# Fitting an antibody to a YCII-related protein

The surface this antibody covers has two adjoining parts: a helical stretch that displays a tryptophan, glutamates and glutamines, and a strand that offers both side chains and backbone groups. It belongs to the target, a YCII-related domain-containing protein from Chitinophaga terrae.

Target sequence: MGPVDYNSLHHAMVFFERLKENDKRREAFYSCLEQRGKVCLRGNAQNNACEFILFFVSDHSELWELIEQDPGIQSGYCRLTDAYPVLLTATRQTASPSAIK

The binder is an antibody Fv with a heavy chain (HC) and a light chain (LC).

Starting design: VH: DVQLQESGPSLVKPSQTLSLTCSVTGDSITSDFWSWIRKFPGNRLEYMGFVTSGGMVNYNPSLKSRISITRDTSKNQYYLDLNSVTTEDTATYYCANYNLEYWGQGTLVTVSA VL: DIVLTQSPATLSVTPGNSVSLSCRASQSVSQLLHWYQQKSHESPRLLIKYADTLESGIPSRFSGSGSGTDFTLSINSVETEDFGMYFCQQRKRMPRTFGGGTKLEIK

Predicted complex (target, then binder):
Amino acid sequence: MGPVDYNSLHHAMVFFERLKENDKRREAFYSCLEQRGKVCLRGNAQNNACEFILFFVSDHSELWELIEQDPGIQSGYCRLTDAYPVLLTATRQTASPSAIK
Amino acid sequence: DVQLQESGPSLVKPSQTLSLTCSVTGDSITSDFWSWIRKFPGNRLEYMGFVTSGGMVNYNPSLKSRISITRDTSKNQYYLDLNSVTTEDTATYYCANYNLEYWGQGTLVTVSA
Amino acid sequence: DIVLTQSPATLSVTPGNSVSLSCRASQSVSQLLHWYQQKSHESPRLLIKYADTLESGIPSRFSGSGSGTDFTLSINSVETEDFGMYFCQQRKRMPRTFGGGTKLEIK
């Protein structure tokens, strides 16, 4: 274990099941978090049934406090399915996505 | 529908570990996150903590050094261990899902010499 | 920790009358406040989510209002099955906390 403390400066990957279409409130919420540096990326499975969000938070309590404010959670339009603290590994890309197929 | 049932001893001696089991039926425990809550004499409720589907935990800071929440997906059960109990830990213990929509019936645990 | 203060501690009412129960937070919880009912010998039951959203299966005589620090649970035309304890819970800050409860009893 290096000097990095898991309780400080965290990346967390959180997964959601989509039950209903997102609305404008949820998109605005995540756009705001991206601008504030709290969300690093968002993605969806191609069938739109699964969403994943990479959070950047100072501790575990911040993570759960942000998730509780998610309009999709509040409205029942999505449901938490998984959450993991993650360590990011930088990699050097050697090929374009189209070349990989 | 999802059903939860607490089980474990009703009497625990001071300084011992209080250990409870929550059995979940009607859904897999991997499809939700799971909580423990307790109600003290006098009707005061305390949220103790939860465990995620991936095994990540979040505990009430007042209990952090003494509490452990774990799970066994093969048995569809999750567990509470509370170490070094005192008479102040006498309460009715409830298991519930993350959003506190489904609750077990509660089990009274008395801590007494 | 966010402290939730419920008042009154006990509320006596004749069935058919309407009541309001108060929950006040020590700091803003936005609308991240839920209401629970607990009858004698039963587990808590979720009534209201996010200050004002009625949980599926809960009678429409229940309603909630408020935002920030002041919240109200209203019961129109109390029925005999409504007597018991009522708790508010905030979910804005960790740890999640509950109010001390209001006991609704027959007058």
């Amino acid at each position: 274990m290096g000097p990095v403390d898991y309780n400080s400066l965290h990346h967390a990957m959180v997964f959601f099941e989509r039950l209903k279409e997102n609305d404008k409130r949820r998109e605005a919420f995540y756009s705001c978090l991206e601008q504030r540096g709290k969300v690093c990326l968002r993605g969806n499975a191609q069938n739109n049934a699964c969403e994943f969000i990479l959070f950047f938070v100072s501790d575990h309590s911040e993570l759960w406090e942000l998730i509780e404010q998610d309009p999709g959670i509040q409205s029942g339009y999505c449901r938490l399915t998984d959450a993991y603290p993650v360590l990011l590994t930088a990699t050097r890309q050697t090929a374009s996505p189209s070349a990989i197929k | 529908d999802v059903q939860l049932q607490e089980s474990g001893p009703s009497l625990v001696k001071p300084s011992q570990t209080l250990s409870l089991t929550c059995s979940v039926t009607g859904d897999s425990i991997t499809s939700d996150f799971w909580s423990w809550i307790r109600k003290f004499p006098g009707n005061r409720l305390e949220y103790m903590g939860f465990v995620t589907s991936g095994g990540m935990v979040n505990y009430n800071p007042s209990l952090k050094s003494r509490i452990s929440i774990t799970r066994d997906t093969s048995k569809n059960q999750y567990y509470l261990d509370l170490n070094s109990v005192t008479t102040e830990d006498t309460a009715t213990y409830y298991c519930a899902n993350y959003n506190l929509e489904y609750w077990g019936q509660g089990t009274l645990v008395t801590v007494s010499a | 920790d966010i402290v939730l203060t419920q008042s009154p501690a006990t509320l006596s009412v004749t069935p058919g009358n309407s009541v309001s129960l108060s929950c006040r937070a020590s700091q803003s919880v936005s609308q991240l406040l839920h209401w629970y009912q607990q009858k004698s010998h039963e587990s808590p039951r979720l009534l209201i989510k996010y200050a004002d959203t009625l949980e599926s299966g809960i009678p429409s005589r229940f309603s909630g209002s408020g935002s920030g620090t002041d919240f109200t649970l209203s019961i129109n035309s109390v029925e005999t099955e409504d007597f018991g304890m009522y708790f508010c819970q905030q979910r804005k800050r960790m740890p999640r906390t509950f109010g001390g409860g209001t006991k609704l009893e027959i007058k």

Numbering is sequential along each chain. Binder residues are labelled HC or LC, and unlabelled residues are the target's. At the start, the HC mainly covers Trp64 and the strand from Arg79 to Pro85, while the LC faces the helical residues from Ser61 to Gln74.

All structures and binding effects here are computed estimates that await experimental testing. Each trial makes one or more swaps in the incumbent, the best design so far.

## 1. HC Phe33→Trp

HC Phe33, in CDR-H1, nestles against Trp64 and the strand from Leu80 to Ala83. Carrying tryptophan here, the binder is predicted to interact far more weakly than the incumbent. No reliable binding geometry emerges, perhaps because the larger ring crowds the space between helix and strand. The swap is dropped.

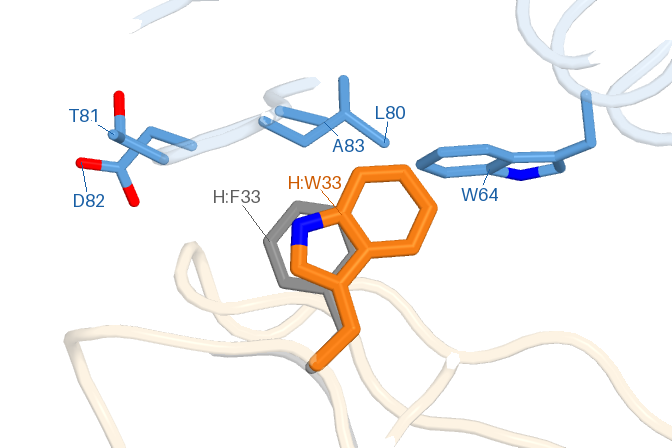
HC Phe33→Trp is overlaid on the earlier design's pose near Trp64 and Leu80 to Ala83, with the old side chain gray, the new one orange and target residues blue. Dashes in these pictures mark polar contacts in a single prediction; the discussion ignores those that don't recur across predictions.

## 2. HC Tyr98→Ile + LC Arg91→Lys

HC Tyr98, in CDR-H3, hydrogen-bonds to Glu68 and touches Leu80, while LC Arg91, in CDR-L3, forms a salt bridge with Glu68. The predicted change in binding is a large decrease, so the incumbent stays. The variant cannot be placed with confidence. Disturbing two partners of Glu68 may be responsible: isoleucine has no hydroxyl, and lysine keeps the charge without arginine's hydrogen-bonding geometry.

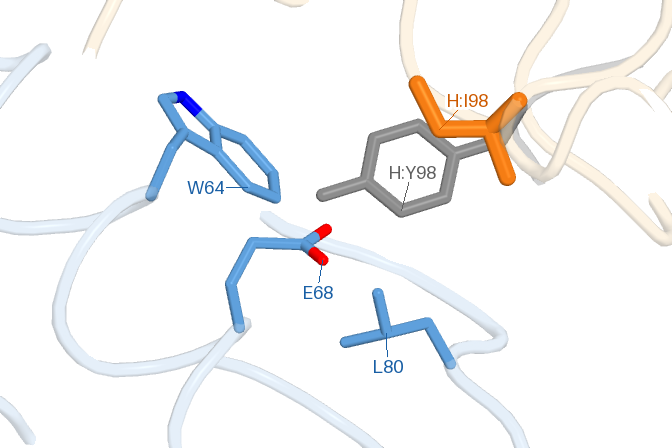
HC Tyr98→Ile is overlaid on the earlier design's pose beside Trp64, Glu68 and Leu80.

## 3. HC Ser31→Tyr + HC Tyr98→Val

HC Ser31, in CDR-H1, makes a backbone hydrogen bond to Arg79, and HC Tyr98 reaches Glu68 and Leu80. Frankly, this mutant looks like a large step backward in the prediction, and it is discarded. Its position on the target is uncertain. Valine cannot replace the hydrogen bond to Glu68, a plausible cost, although either swap could contribute.

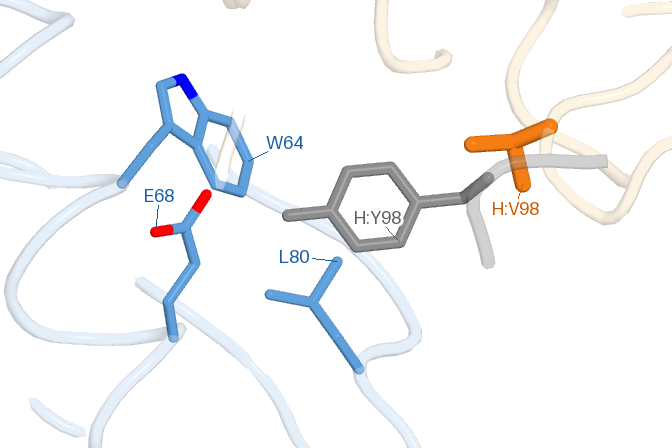
HC Tyr98→Val is shown with Trp64, Glu68 and Leu80.

## 4. HC Ser31→Tyr + LC Leu32→Tyr

HC Ser31 bonds to Arg79, and LC Leu32, in CDR-L1, lies against Glu68, Gln69 and Gln74. Compared with the incumbent, the variant's computed binding is judged worse. HC Tyr31 keeps the backbone bond, but LC Tyr32 touches only Gln69, suggesting that the ring fits the helical surface less well. Neither swap is kept.

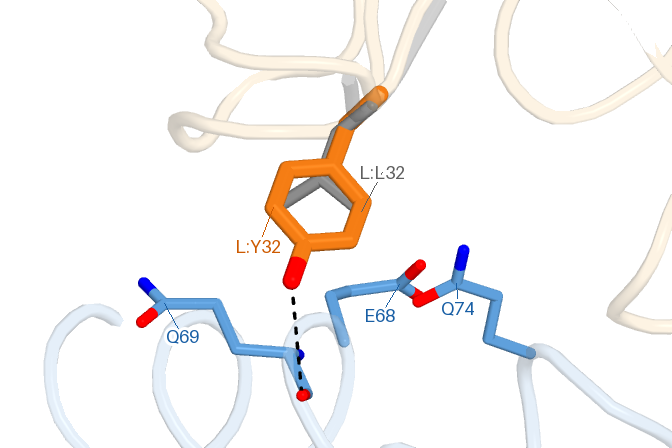
LC Leu32→Tyr is shown with Glu68, Gln69 and Gln74.

## 5. LC Leu32→Tyr + LC Arg96→Ala

LC Leu32 touches Glu68, Gln69 and Gln74, while LC Arg96, in CDR-L3, forms another salt bridge with Glu68. The variant is expected to bind far more weakly than the incumbent, which stays. LC Tyr32 again reaches only Gln69, and LC Ala96 makes no lasting contact. HC Met56 gains contact with Leu63 and LC Gln31 bonds to Gln74, but these apparently cannot offset the losses. Comparison with trial 4 points toward the missing salt bridge.

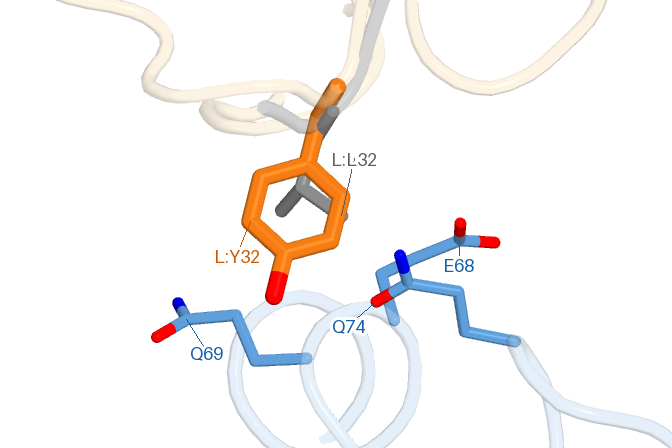
LC Leu32→Tyr appears beside Glu68, Gln69 and Gln74.

## 6. HC Thr52→Val + HC Ser53→Pro

In CDR-H2, HC Thr52 touches Trp64, and HC Ser53 hydrogen-bonds to Asp82 and the backbone of Thr81. With both swaps, the binder forms a stronger predicted interaction and becomes the incumbent.

HC Val52 contacts Ala83 as well as Trp64, HC Pro53 rests against Asp82, and HC Met56 reaches Leu63. Better nonpolar packing and a stiffer loop may outweigh the lost hydrogen bonds, though neither swap can be credited alone.

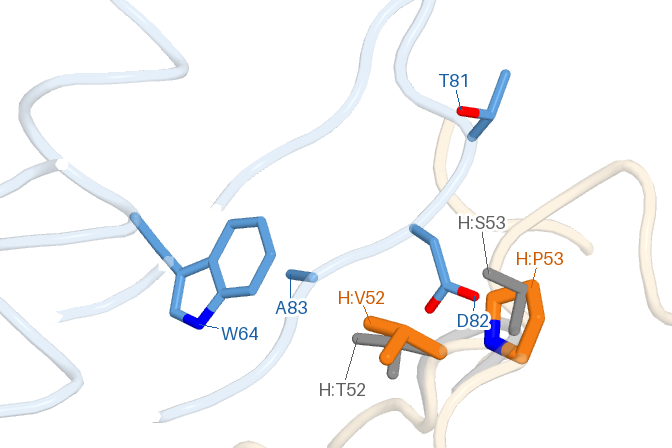
HC Thr52→Val + HC Ser53→Pro is shown with Trp64, Thr81, Asp82 and Ala83.

## 7. HC Phe33→Trp + HC Tyr98→Lys

HC Phe33 now touches Trp64 and Leu80 to Asp82, and HC Tyr98 still engages Glu68 and Leu80. The computed effect on binding is a decrease, and both swaps are dropped. HC Trp33 meets Trp64, Ile67 and Leu80, while HC Lys98 only grazes Glu68 and Ile73. HC Pro53 gains Thr81, and HC Val52 loses Ala83. Tryptophan can thus be accommodated in this setting, but seemingly by rearranging the strand contacts, and lysine's charge does not secure a salt bridge.

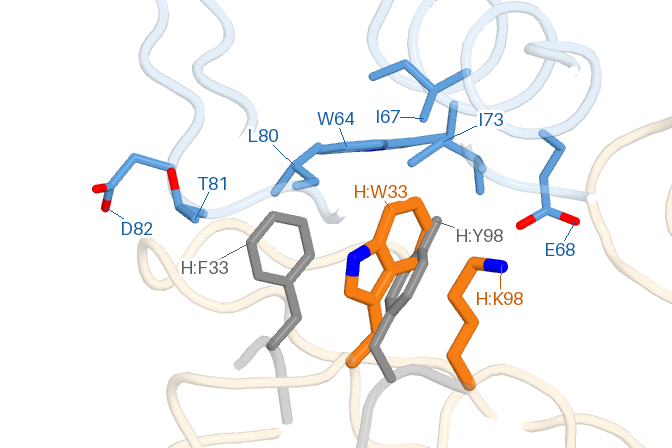
HC Phe33→Trp + HC Tyr98→Lys is shown with Trp64, Ile67, Glu68, Ile73 and Leu80 to Asp82.

## 8. HC Val57→Leu + LC Tyr50→Phe

HC Val57, in CDR-H2, makes a backbone hydrogen bond to His60, and LC Tyr50, in CDR-L2, leans on Gln74. As modelled, this mutant looks like a step backward, so the incumbent stays. LC Phe50 retains Gln74, but HC Leu57 scarcely reaches His60. HC Val52 also loses Ala83 and HC Tyr98 loses Leu80, while LC Leu32 picks up Gln69. Even conservative swaps may shift how the whole binder sits.

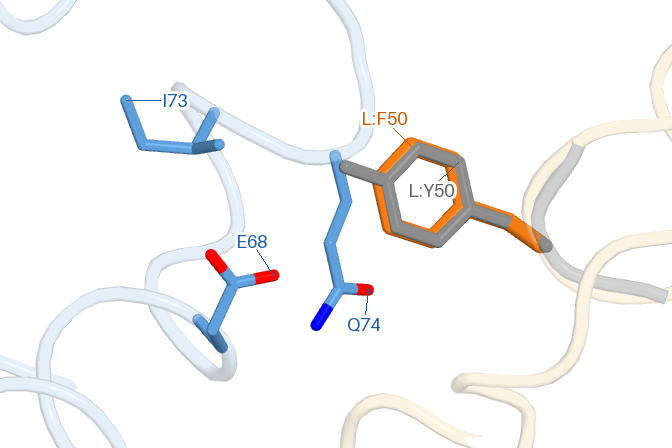
LC Tyr50→Phe is shown with Glu68, Ile73 and Gln74.

## 9. HC Gly54→Glu + LC Met94→Gln

HC Gly54, in CDR-H2, makes a backbone hydrogen bond to Asp82. LC Met94, in CDR-L3, makes one to Glu65 and touches Ser61 and Trp64. Set against the incumbent, the variant's predicted binding is far worse, and it is discarded. LC Gln94 preserves the old contacts and also packs against Glu65, whereas HC Glu54 loses Asp82 and merely brushes Pro85. Placing a carboxylate near Asp82 is the likelier problem.

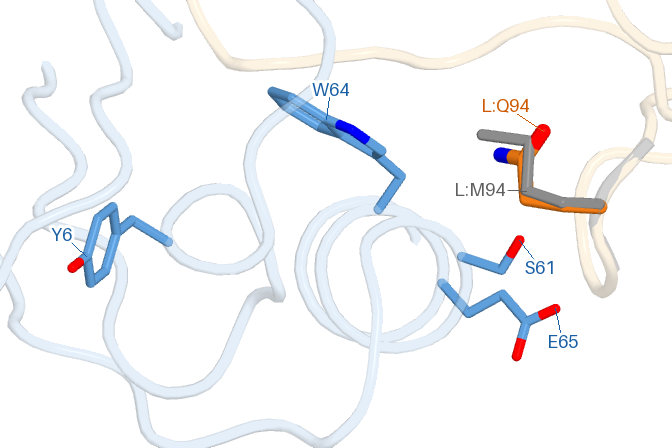
LC Met94→Gln is shown with Tyr6, Ser61, Trp64 and Glu65.

## 10. HC Phe50→Tyr + HC Asn58→Leu

HC Phe50 and HC Asn58, both in CDR-H2, sit against Trp64. The prediction is for much weaker binding than the incumbent's, and neither swap is kept. No dependable complex is obtained, so contacts cannot explain the loss. A buried hydroxyl or a poorly fitting branched side chain could each be responsible.

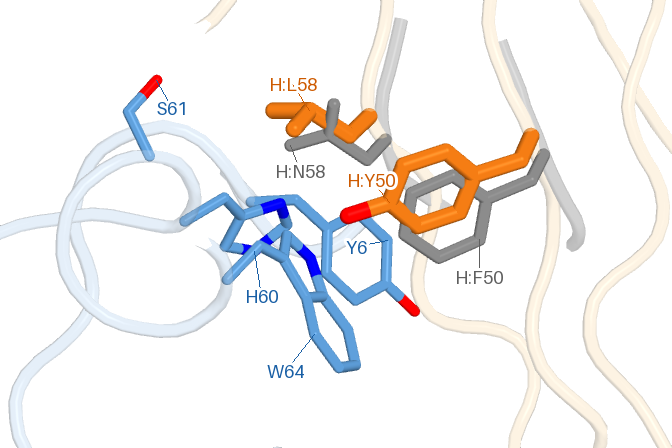
HC Phe50→Tyr + HC Asn58→Leu is shown with Tyr6, His60, Ser61 and Trp64.

## 11. HC Pro53→Ser + LC Arg91→His

HC Pro53 rests on Asp82, and LC Arg91 pairs with Glu68. Carrying these swaps, the binder has a far weaker modelled interaction than the incumbent, which stays. Its placement is unresolved. Since HC Ser53 was accommodated in the starting design, suspicion falls more on LC His91, which is shorter than arginine and mostly uncharged.

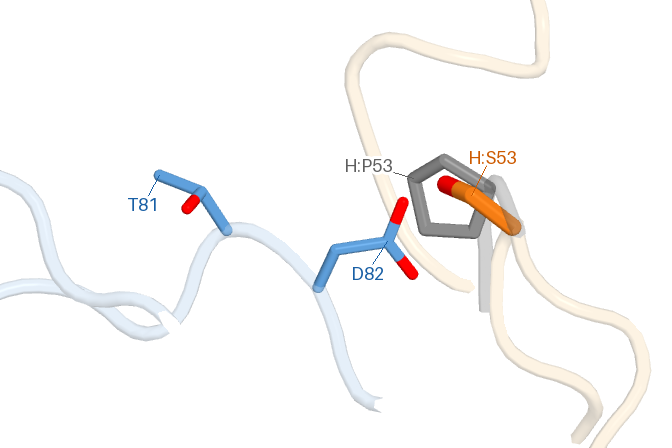
HC Pro53→Ser is shown with Thr81 and Asp82.

## 12. LC Arg96→Leu

LC Arg96 forms a salt bridge with Glu68. Predicted binding shows a large decrease, and the arginine stays. LC Leu96 finds no stable partner on the target, and HC Tyr98 loses Leu80. This single swap supports the reading of trial 5: the position appears to need a positive group that reaches Glu68.

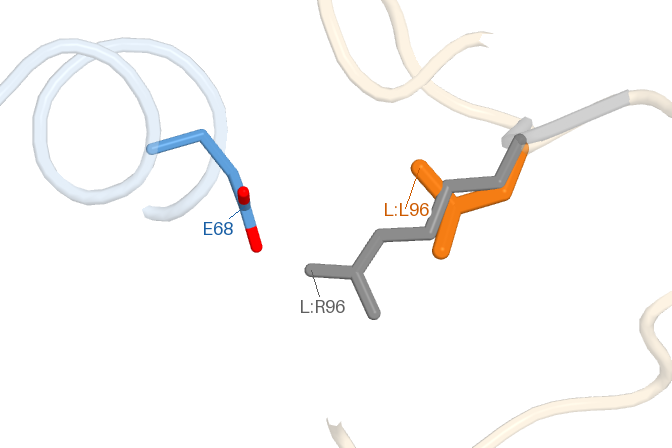
LC Arg96→Leu is shown with Glu68.

## 13. HC Phe33→Tyr + HC Gly54→Tyr

HC Phe33 touches Trp64 and Leu80 to Asp82, while HC Gly54 bonds to Asp82 through its backbone. In the computation, this mutant looks like a major setback, and it is dropped. No trustworthy arrangement is found. Both swaps add bulk beside the strand, so crowding is plausible, but their effects cannot be separated.

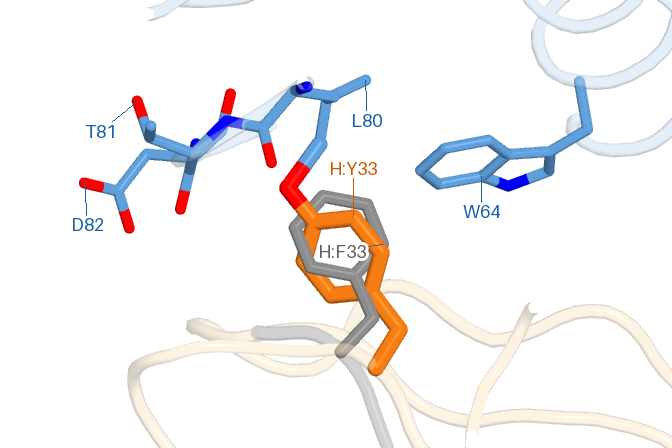
HC Phe33→Tyr is shown with Trp64, Leu80, Thr81 and Asp82.

## 14. HC Asn58→Tyr

HC Asn58 lies against Trp64. Weighed against the incumbent, the variant's predicted binding is judged better, and the swap is carried forward. HC Tyr58 touches the same residue, so no new partner explains the gain. An aromatic ring probably offers the tryptophan a broader packing surface than a small amide does.

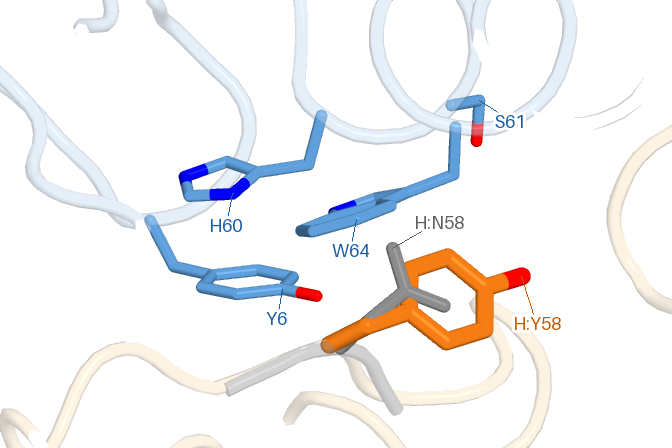
HC Asn58→Tyr is shown with Tyr6, His60, Ser61 and Trp64.

## 15. HC Phe50→Arg

HC Phe50 also presses against Trp64. The arginine variant is expected to bind much more weakly than the incumbent, which stays. HC Arg50 still touches Trp64, but HC Tyr59 loses its packing against Tyr6. Replacing a nonpolar ring with a charge likely carries a desolvation cost, even though the contact survives.

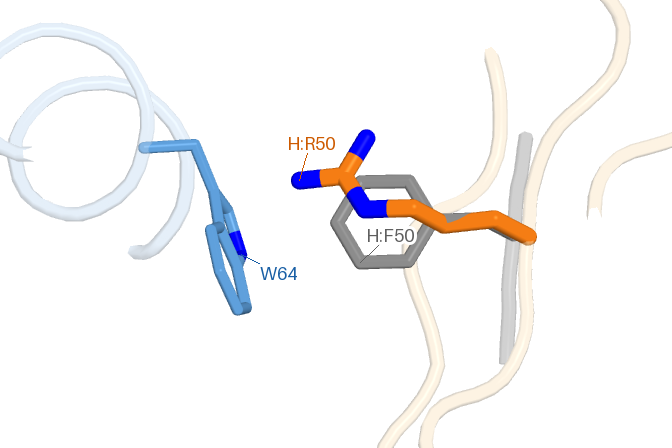
HC Phe50→Arg is shown with Trp64.

## 16. HC Gly54→Ser + LC Lys92→Asn

HC Gly54 has its backbone bond to Asp82, while LC Lys92, in CDR-L3, only skims Glu65 and Gln69. With this pair, the binder forms a stronger computed interaction and becomes the incumbent.

HC Ser54 keeps that bond, adds hydrogen bonds to Asp82 and the backbone of Ala83, and touches Tyr84. LC Asn92 hydrogen-bonds to Gln69. Elsewhere, LC Leu32 trades Gln74 for Glu68, and HC Met56 loses His60. Both short polar side chains seem well matched to nearby partners, and either or both may supply the gain.

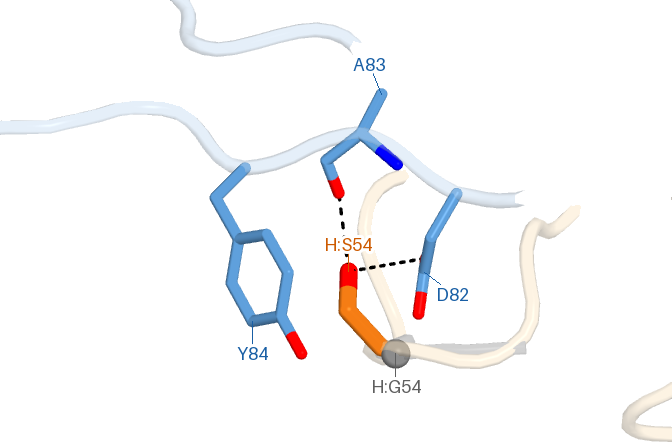
HC Gly54→Ser is shown with Asp82, Ala83 and Tyr84.

## 17. HC Ser31→Asn + HC Val57→Thr

HC Ser31 and HC Val57 make backbone hydrogen bonds to Arg79 and His60 respectively, and the valine also touches Tyr6. Predicted binding is about unchanged, so the incumbent stays. HC Asn31 keeps its bond, as suits a backbone interaction. HC Thr57 has only marginal contact with Tyr6 and His60, and the contacts do not explain why this costs so little.

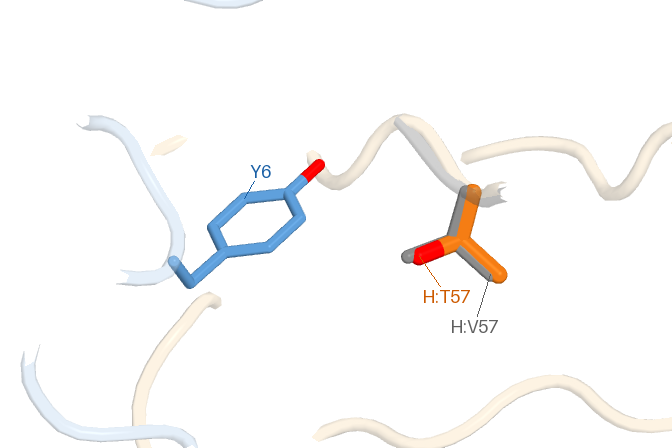
HC Val57→Thr is shown with Tyr6.

## 18. HC Tyr58→Lys + LC Tyr50→Phe

HC Tyr58 now touches His60 and Trp64, and LC Tyr50 touches Gln74. By prediction, this mutant looks like a large step backward, and it is discarded. It cannot be positioned reliably. Because LC Phe50 kept its contact in trial 8, losing the ring beside Trp64 is the more probable cause.

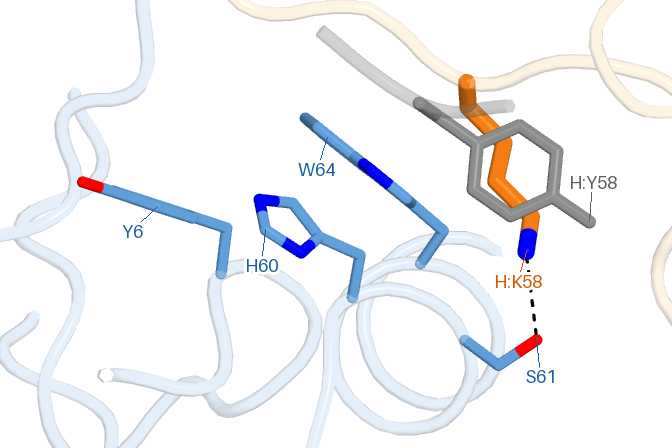
HC Tyr58→Lys is shown with Tyr6, His60, Ser61 and Trp64.

## The resulting design

The best design is the incumbent from trial 16, carrying HC Thr52→Val + HC Ser53→Pro + HC Gly54→Ser + HC Asn58→Tyr + LC Lys92→Asn. It is predicted to bind far better than the start, with a confidently modelled interface.

Final design: VH: DVQLQESGPSLVKPSQTLSLTCSVTGDSITSDFWSWIRKFPGNRLEYMGFVVPSGMVYYNPSLKSRISITRDTSKNQYYLDLNSVTTEDTATYYCANYNLEYWGQGTLVTVSA VL: DIVLTQSPATLSVTPGNSVSLSCRASQSVSQLLHWYQQKSHESPRLLIKYADTLESGIPSRFSGSGSGTDFTLSINSVETEDFGMYFCQQRNRMPRTFGGGTKLEIK

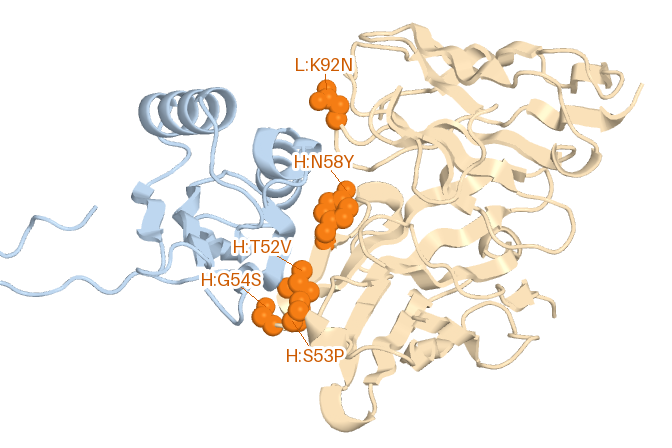
The whole final complex shows the target in pale blue, the binder in pale orange and the side chains that differ from the start as orange spheres.

## What this target wants

Around Trp64, the predictions favor aromatic and nonpolar side chains: HC Phe33, HC Phe50, HC Val52 and HC Tyr58. Single swaps support the choice of each of the three rings. Around Glu68, they favor keeping the salt bridges from LC Arg91 and LC Arg96 and the hydrogen bond from HC Tyr98, with the clearest evidence for LC Arg96.

Along the strand, they favor a compact CDR-H2 with HC Pro53 and a small hydrogen-bonding residue, HC Ser54. Near Gln69, they favor the short amide of LC Asn92. These preferences, like that for HC Val52, rest on paired swaps.

The predictions argue against enlarging HC Phe33, replacing the rings beside Trp64 with charged residues, or removing a partner of Glu68. More tentatively, they also discourage bulky or acidic side chains at HC position 54.